A minibinder against an Asgard KEOPS complex subunit

The surface covered on this target, a KEOPS complex subunit from the Asgard group (possibly one domain of it), consisted of an exposed β-strand edge and the helix beside it. The strand offered backbone hydrogen bonds, while the helix offered nonpolar side chains bordered by charged ones. All structures and binding outcomes described here were computed, not measured.

Target sequence: MMELKIHLEFANADTAKRILQSIGPDNEPLPIGLSIDSQQTETSLQFSIDCARGIDSLRHTFEDLMGAIDLSLRTTQRLDSQKA

Starting binder, 74 residues: MDEVLERFRKFRELLTRVLSILYENGLDYYDVHLEVYFNPDDDKIRVRVDLPGNRKFEISDEEELEKFKKALEQ

In the starting model, the binder's first strand paired with the target's edge through Val32, Leu34, Val36 and Phe38. The binder's first helix lay against the target helix, with Phe8 on target Met66, Ile69, Asp70 and Leu73, Phe11 and Leu15 around target Phe62, and Tyr23 on target Ile55.

Following F8M+L22M+V32S+E35Y, the complex showed essentially unchanged predicted binding. Binder Met8 kept only target Ile69 from the patch the ring had covered. In the binder strand, Ser32 retained the backbone pairing but left target Met2, and Tyr35 rested on target His7 without the old hydrogen bond. New loop contacts with target Ile55 and Phe10 may have compensated. The starting design was kept.

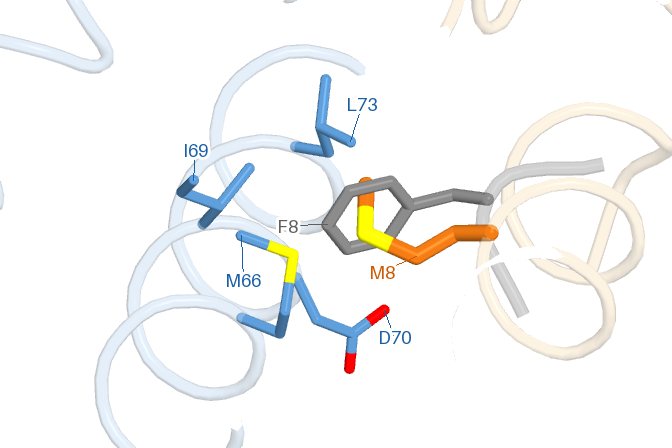
F8M beside target Met66, Ile69, Asp70 and Leu73, with the old side chain gray, the new one orange and target residues blue. Dashes in these pictures mark polar contacts in a single prediction; the text goes by what most predictions agree on, which may be fewer bonds.

Predicted affinity after F8Y+L15E was about the same, and the candidate was set aside. Binder Tyr8 covered the same patch as phenylalanine and added a hydrogen bond to the backbone of target Met66. Binder Glu15 still lay against target Leu4 and Phe62. A carboxylate is usually costly among such nonpolar neighbours, so gains and losses may have cancelled.

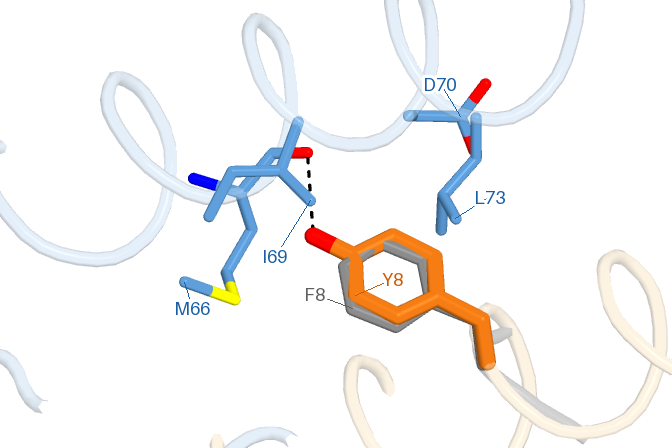
F8Y with target Met66, Ile69, Asp70 and Leu73.

Swapped into the starting design, V32T+H33K did not appreciably alter modelled binding. Binder Thr32, shaped much like valine, still touched target Met2 but lost the backbone bond to target Met1. Binder Lys33 lay against target Glu3 without forming a salt bridge or keeping histidine's hydrogen bond. Neither change was retained.

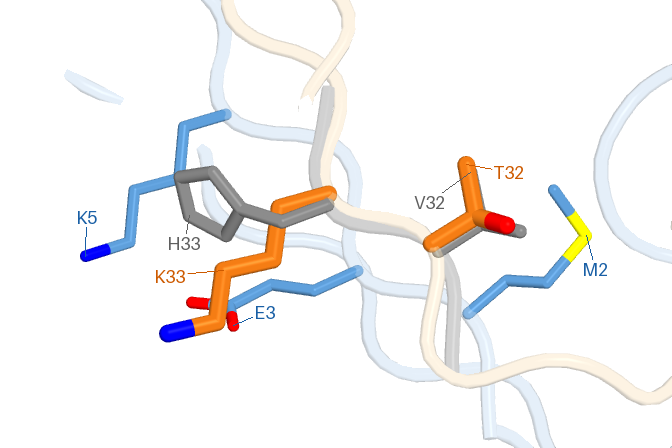
V32T+H33K with target Met2, Glu3 and Lys5.

When L19W+V36T was introduced, predicted binding was left essentially unchanged. Binder Leu19 had rested on target Arg59, and tryptophan also reached target Leu4, Ile55 and Phe62. However, binder Leu15 lost target Leu4, suggesting that the ring partly replaced existing packing. Binder Thr36 preserved the strand pairing. The starting design stood.

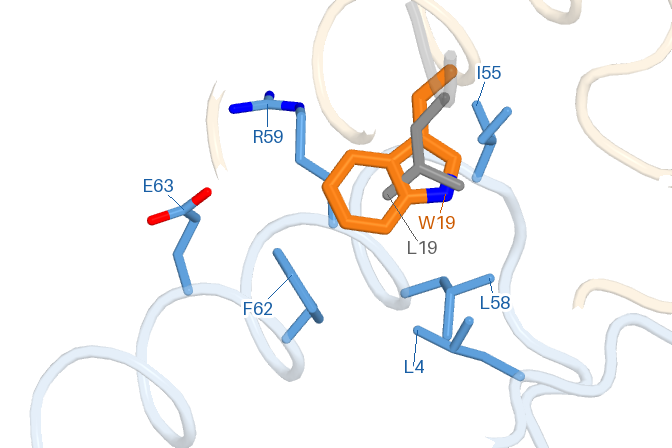
L19W among target Leu4, Ile55, Arg59 and Phe62.

D31P+H33K seemed to leave computed affinity where it was, and was not adopted. Binder loop position 31 only grazed target Met1 with either residue, and binder Lys33 again gave up the hydrogen bond to target Glu3. Placing opposite charges together brought no evident benefit here.

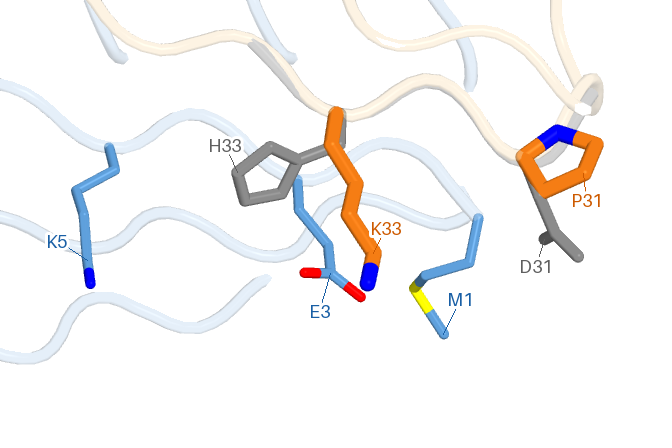
D31P+H33K with target Met1, Glu3 and Lys5.

Following D2G+S20A, predicted binding was much as before, and the starting design remained. Both helix positions were peripheral: binder residue 2 brushed target Gln77 before and after, and binder Ala20 lost only a marginal contact with target Arg59.

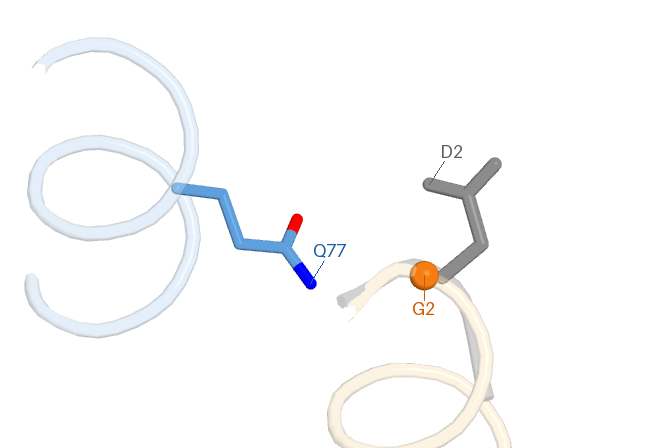
D2G near target Gln77.

Expected affinity after L19Y+E35V+F38I+P40E was greatly reduced, and the candidate was discarded. Binder Tyr19 reached more of the target helix, but the strand interface thinned. Binder Val35 lost the hydrogen bond to target His7, binder Ile38 lost its backbone bond to that same residue, and binder Glu40 made only glancing contacts. Weakened strand pairing was a plausible cause, although no single change could be blamed.

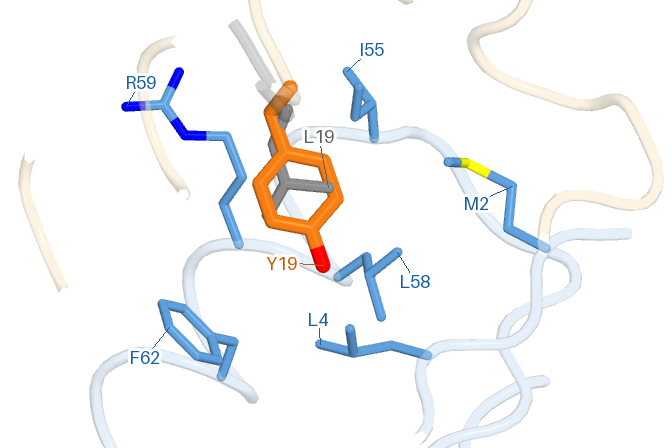
L19Y among target Ile55, Leu58, Arg59 and Phe62.

Placed in the starting design, F8V+Y37R impaired predicted binding and was dropped. Binder Val8 scarcely reached target Met66 and Leu73, whereas binder Arg37 maintained the contact with target His7. Since methionine and tyrosine had been tolerated at position 8, valine may have been too short, or its branched shape ill suited to the helix. A cost from Y37R could not be excluded.

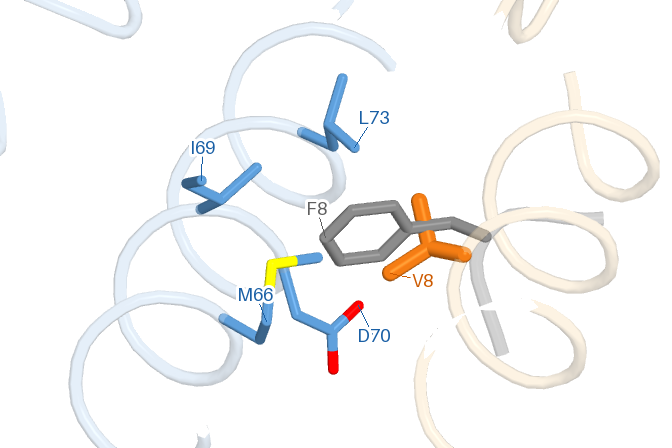
F8V with target Met66, Ile69, Asp70 and Leu73.

When L19E+D28K+Y30F+F38L was introduced, predicted binding was severely weakened, and the candidate was rejected. The binder could not be placed reliably, so its new contacts were unknown. The changes had put a charge at binder position 19, reversed one beside target Ile55 and removed the ring lying on target Leu8, any of which might have contributed.

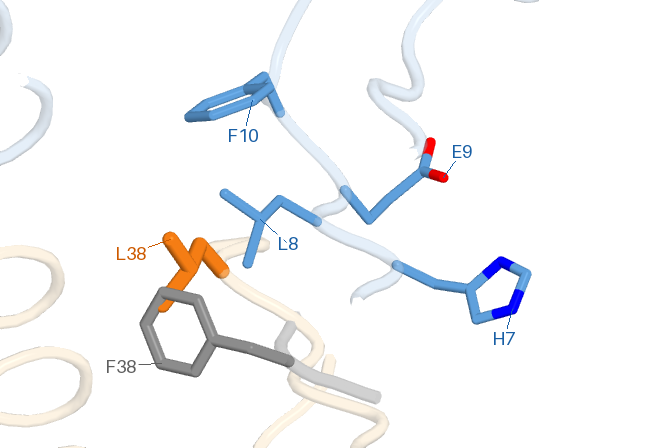
F38L, with the variant laid onto the earlier design's pose, beside target His7, Leu8, Glu9 and Phe10.

L15F+Y23K appeared to leave predicted affinity higher, and this candidate became the best design so far. Binder Phe15 met target Leu4 and Phe62 as leucine had, but with a broader, aromatic surface. Binder Lys23 kept tyrosine's contact with target Ile55 and added a salt bridge to target Asp56. Lysine suits such a border, since its methylene chain can pack while its tip pairs with an acid. Either change, or both, could have supplied the gain.

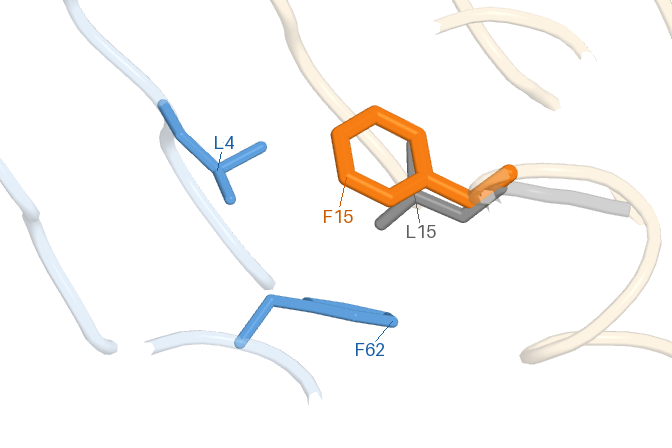
L15F with target Leu4 and Phe62.

Following R9D+Y29D on this new background, modelled binding was about the same. Binder position 9 traded one like-charge neighbour, target Arg74, for another, target Asp70. Binder Asp29 gave up tyrosine's packing against target Arg53 and Gly54 with no clear net cost. Neither change was carried forward.

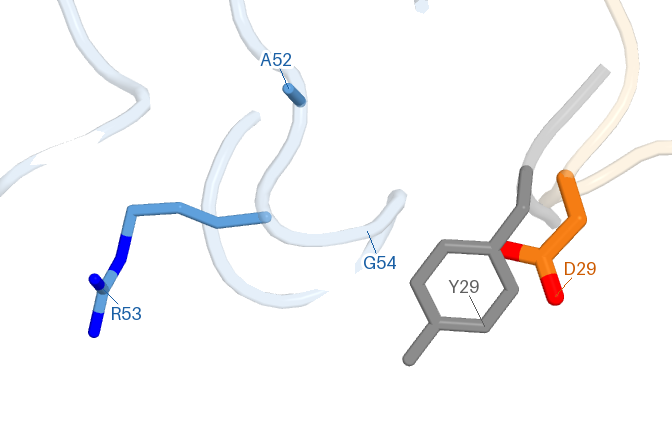
Y29D near target Ala52, Arg53 and Gly54.

Computed affinity after D28L+L34I was reduced, and the pair was dropped. Binder Leu28 still touched and hydrogen-bonded to target Ile55, while binder Ile34 kept both the strand pairing and the contact with target Leu4. The contacts did not explain the loss.

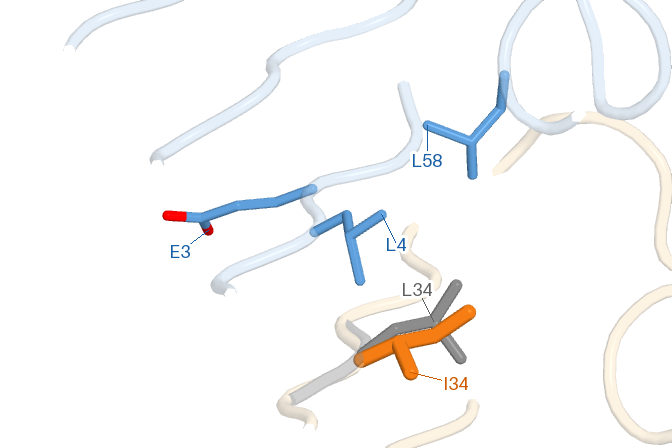
L34I with target Glu3, Leu4 and Leu58.

Swapped into the best design so far, F8M+F15Y+T16V+L34Y sharply impaired predicted binding. Binder Met8 lost target Met66 and Asp70 while gaining Leu73, and binder Val16 remained marginal. Binder Tyr15 and Tyr34 both brought hydroxyl-bearing rings against target Leu4, and binder Val32 lost its hold on target Met1 and Met2. Crowding or burial of polar groups may have disturbed this nonpolar seam. The candidate was discarded.

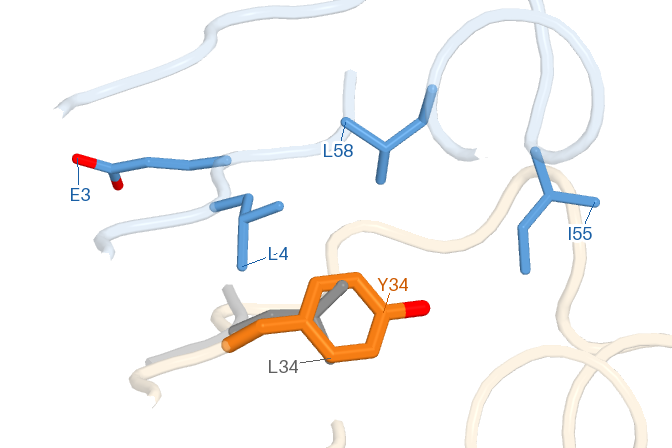
L34Y with target Glu3, Leu4, Ile55 and Leu58.

When L19V+Y37F was introduced, expected binding stayed essentially level, and neither change was kept. Binder Val19 touched target Ile55 as well as Arg59. Binder Phe37 lay on target His7 just as tyrosine had, suggesting that the hydroxyl mattered little.

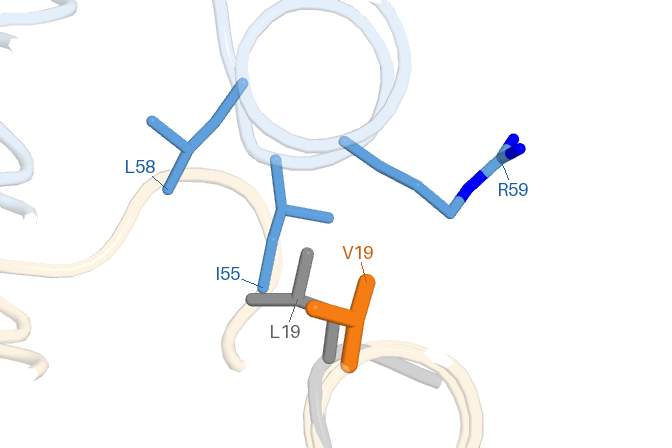
L19V with target Ile55, Leu58 and Arg59.

R12Y+Y30M seemed to leave predicted affinity lower, and was rejected. Binder Tyr12 retained arginine's contacts with target Phe62 and Met66 and added target Glu63, while binder position 30 stayed at the fringe. The contacts gave no clear explanation, though losing a positive charge near the target helix's acidic residues may have mattered.

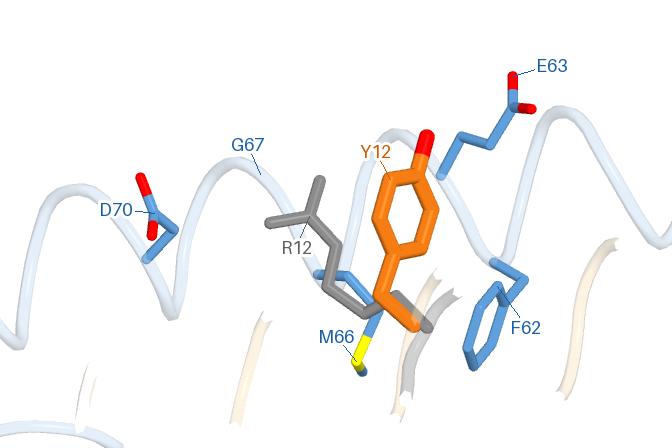
R12Y among target Phe62, Glu63, Met66 and Asp70.

Following P40S+D41E, the complex showed improved predicted binding, and both changes joined the best design so far. Binder Pro40 had simply rested on target Glu9. Serine, which has the backbone NH and hydroxyl that proline lacks, hydrogen-bonded to the backbone of target Glu9 and Ala11 and touched target Phe10. Binder Glu41 reached target Ala11, where aspartate had made no lasting contact. Together they appeared to extend the strand interface into the adjoining loop.

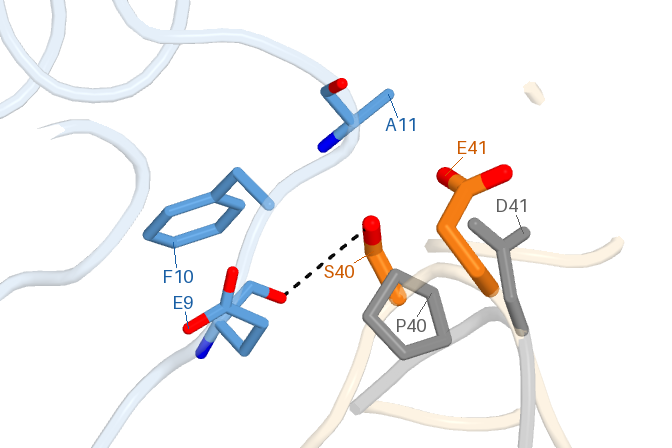
P40S+D41E with target Glu9, Phe10 and Ala11.

Modelled affinity after E35Y+Y37P was greatly reduced, and the candidate was discarded. The binder shifted on the target, its Tyr35 lacked the hydrogen bond to target His7, and its Pro37 no longer lay against that histidine. Because E35Y had been tolerated in an earlier combination, the likelier cause was proline, whose constrained backbone fits poorly within a β-strand.

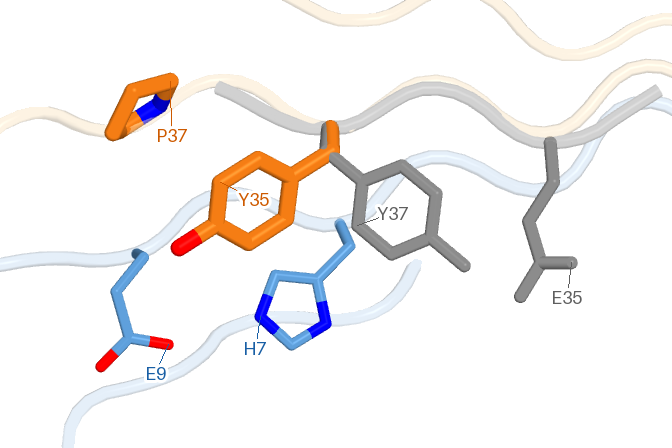
E35Y+Y37P, with the old binder laid onto the new pose, beside target His7 and Glu9.

Swapped into the best design so far, T16N+D28A+Y30A+F38Y boosted predicted binding, and all were carried forward. Where binder Thr16 had only skimmed the target helix, Asn16 hydrogen-bonded to target Arg59 and Glu63, as suits an amide that can both accept and donate. Binder Ala28 gained a backbone bond to target Ile55, binder Ala30 stayed peripheral, and binder Tyr38 preserved phenylalanine's contacts. The new polar bonds offered a plausible explanation, but no change was tested alone.

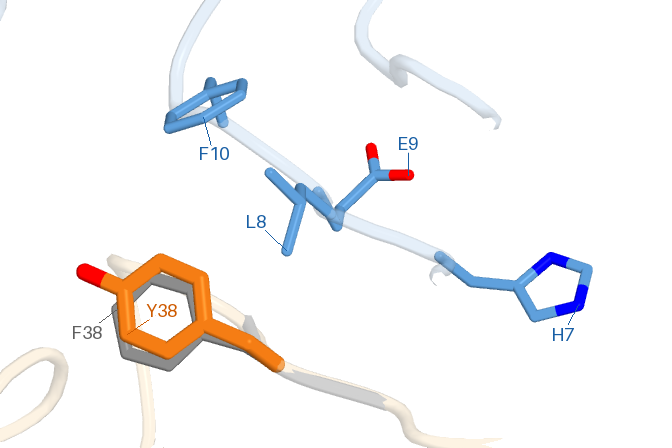
F38Y with target His7, Leu8, Glu9 and Phe10.

When D31P+L65A was introduced, computed binding was left essentially unchanged, and the pair was not adopted. Binder positions 31 and 32 lost their hydrogen bonds to target Met1, suggesting that this chain end contributed little. Binder position 65, in the second helix, made no stable target contact with either residue.

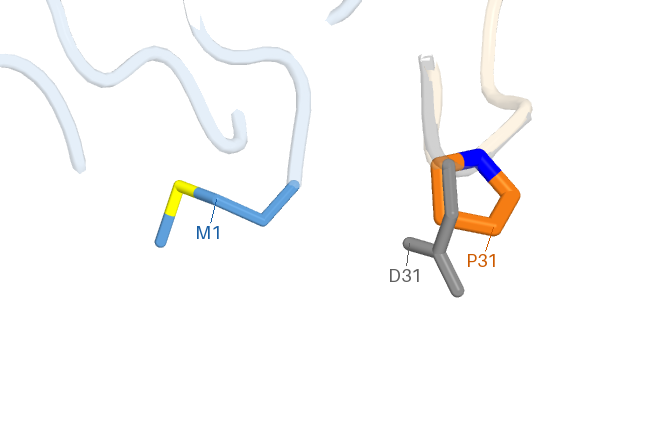
D31P beside target Met1.

The best design overall carried L15F+T16N+Y23K+D28A+Y30A+F38Y+P40S+D41E. It was predicted to bind far better than the starting design, and its interface was modelled with confidence.

Final binder: MDEVLERFRKFRELFNRVLSILKENGLAYADVHLEVYYNSEDDKIRVRVDLPGNRKFEISDEEELEKFKKALEQ

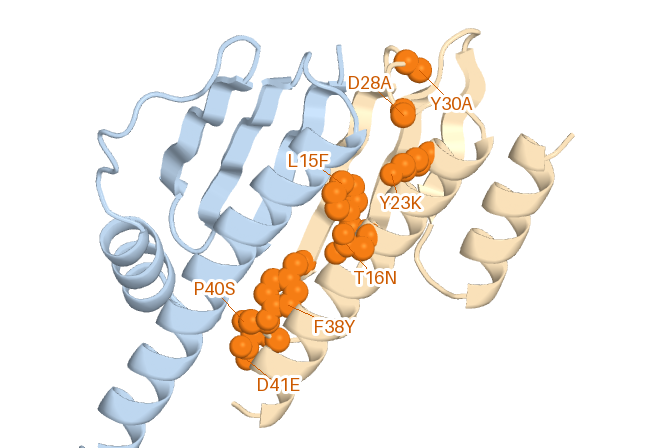
The whole final complex, with the target pale blue, the binder pale orange and side chains that differ from the start as orange spheres.

Along the target's strand edge, the predictions favored unbroken backbone pairing through binder positions 32, 34, 36 and 38, extended by Ser40 with Glu41 beside it. They preferred leucine at 34, against target Leu4, and an aromatic ring at 38, against target Leu8. On the binder helix they favored a large nonpolar or aromatic side chain at 8 and phenylalanines at 11 and 15 around target Phe62. Polar partners lined this core: binder Arg12 for target Glu63, binder Asn16 for target Arg59 and Glu63, and binder Lys23 for target Asp56. Binder position 19 accepted nonpolar side chains as different as valine and tryptophan.

The predictions disfavored candidates with proline at binder position 37, valine at 8, tyrosine at 12, isoleucine or tyrosine at 34, or an aliphatic residue at 38, although each of these came with other changes and its role remained an inference. Overall, they favored a binder that continued the target's sheet, covered the nonpolar seam beside it and matched the charges along its rim.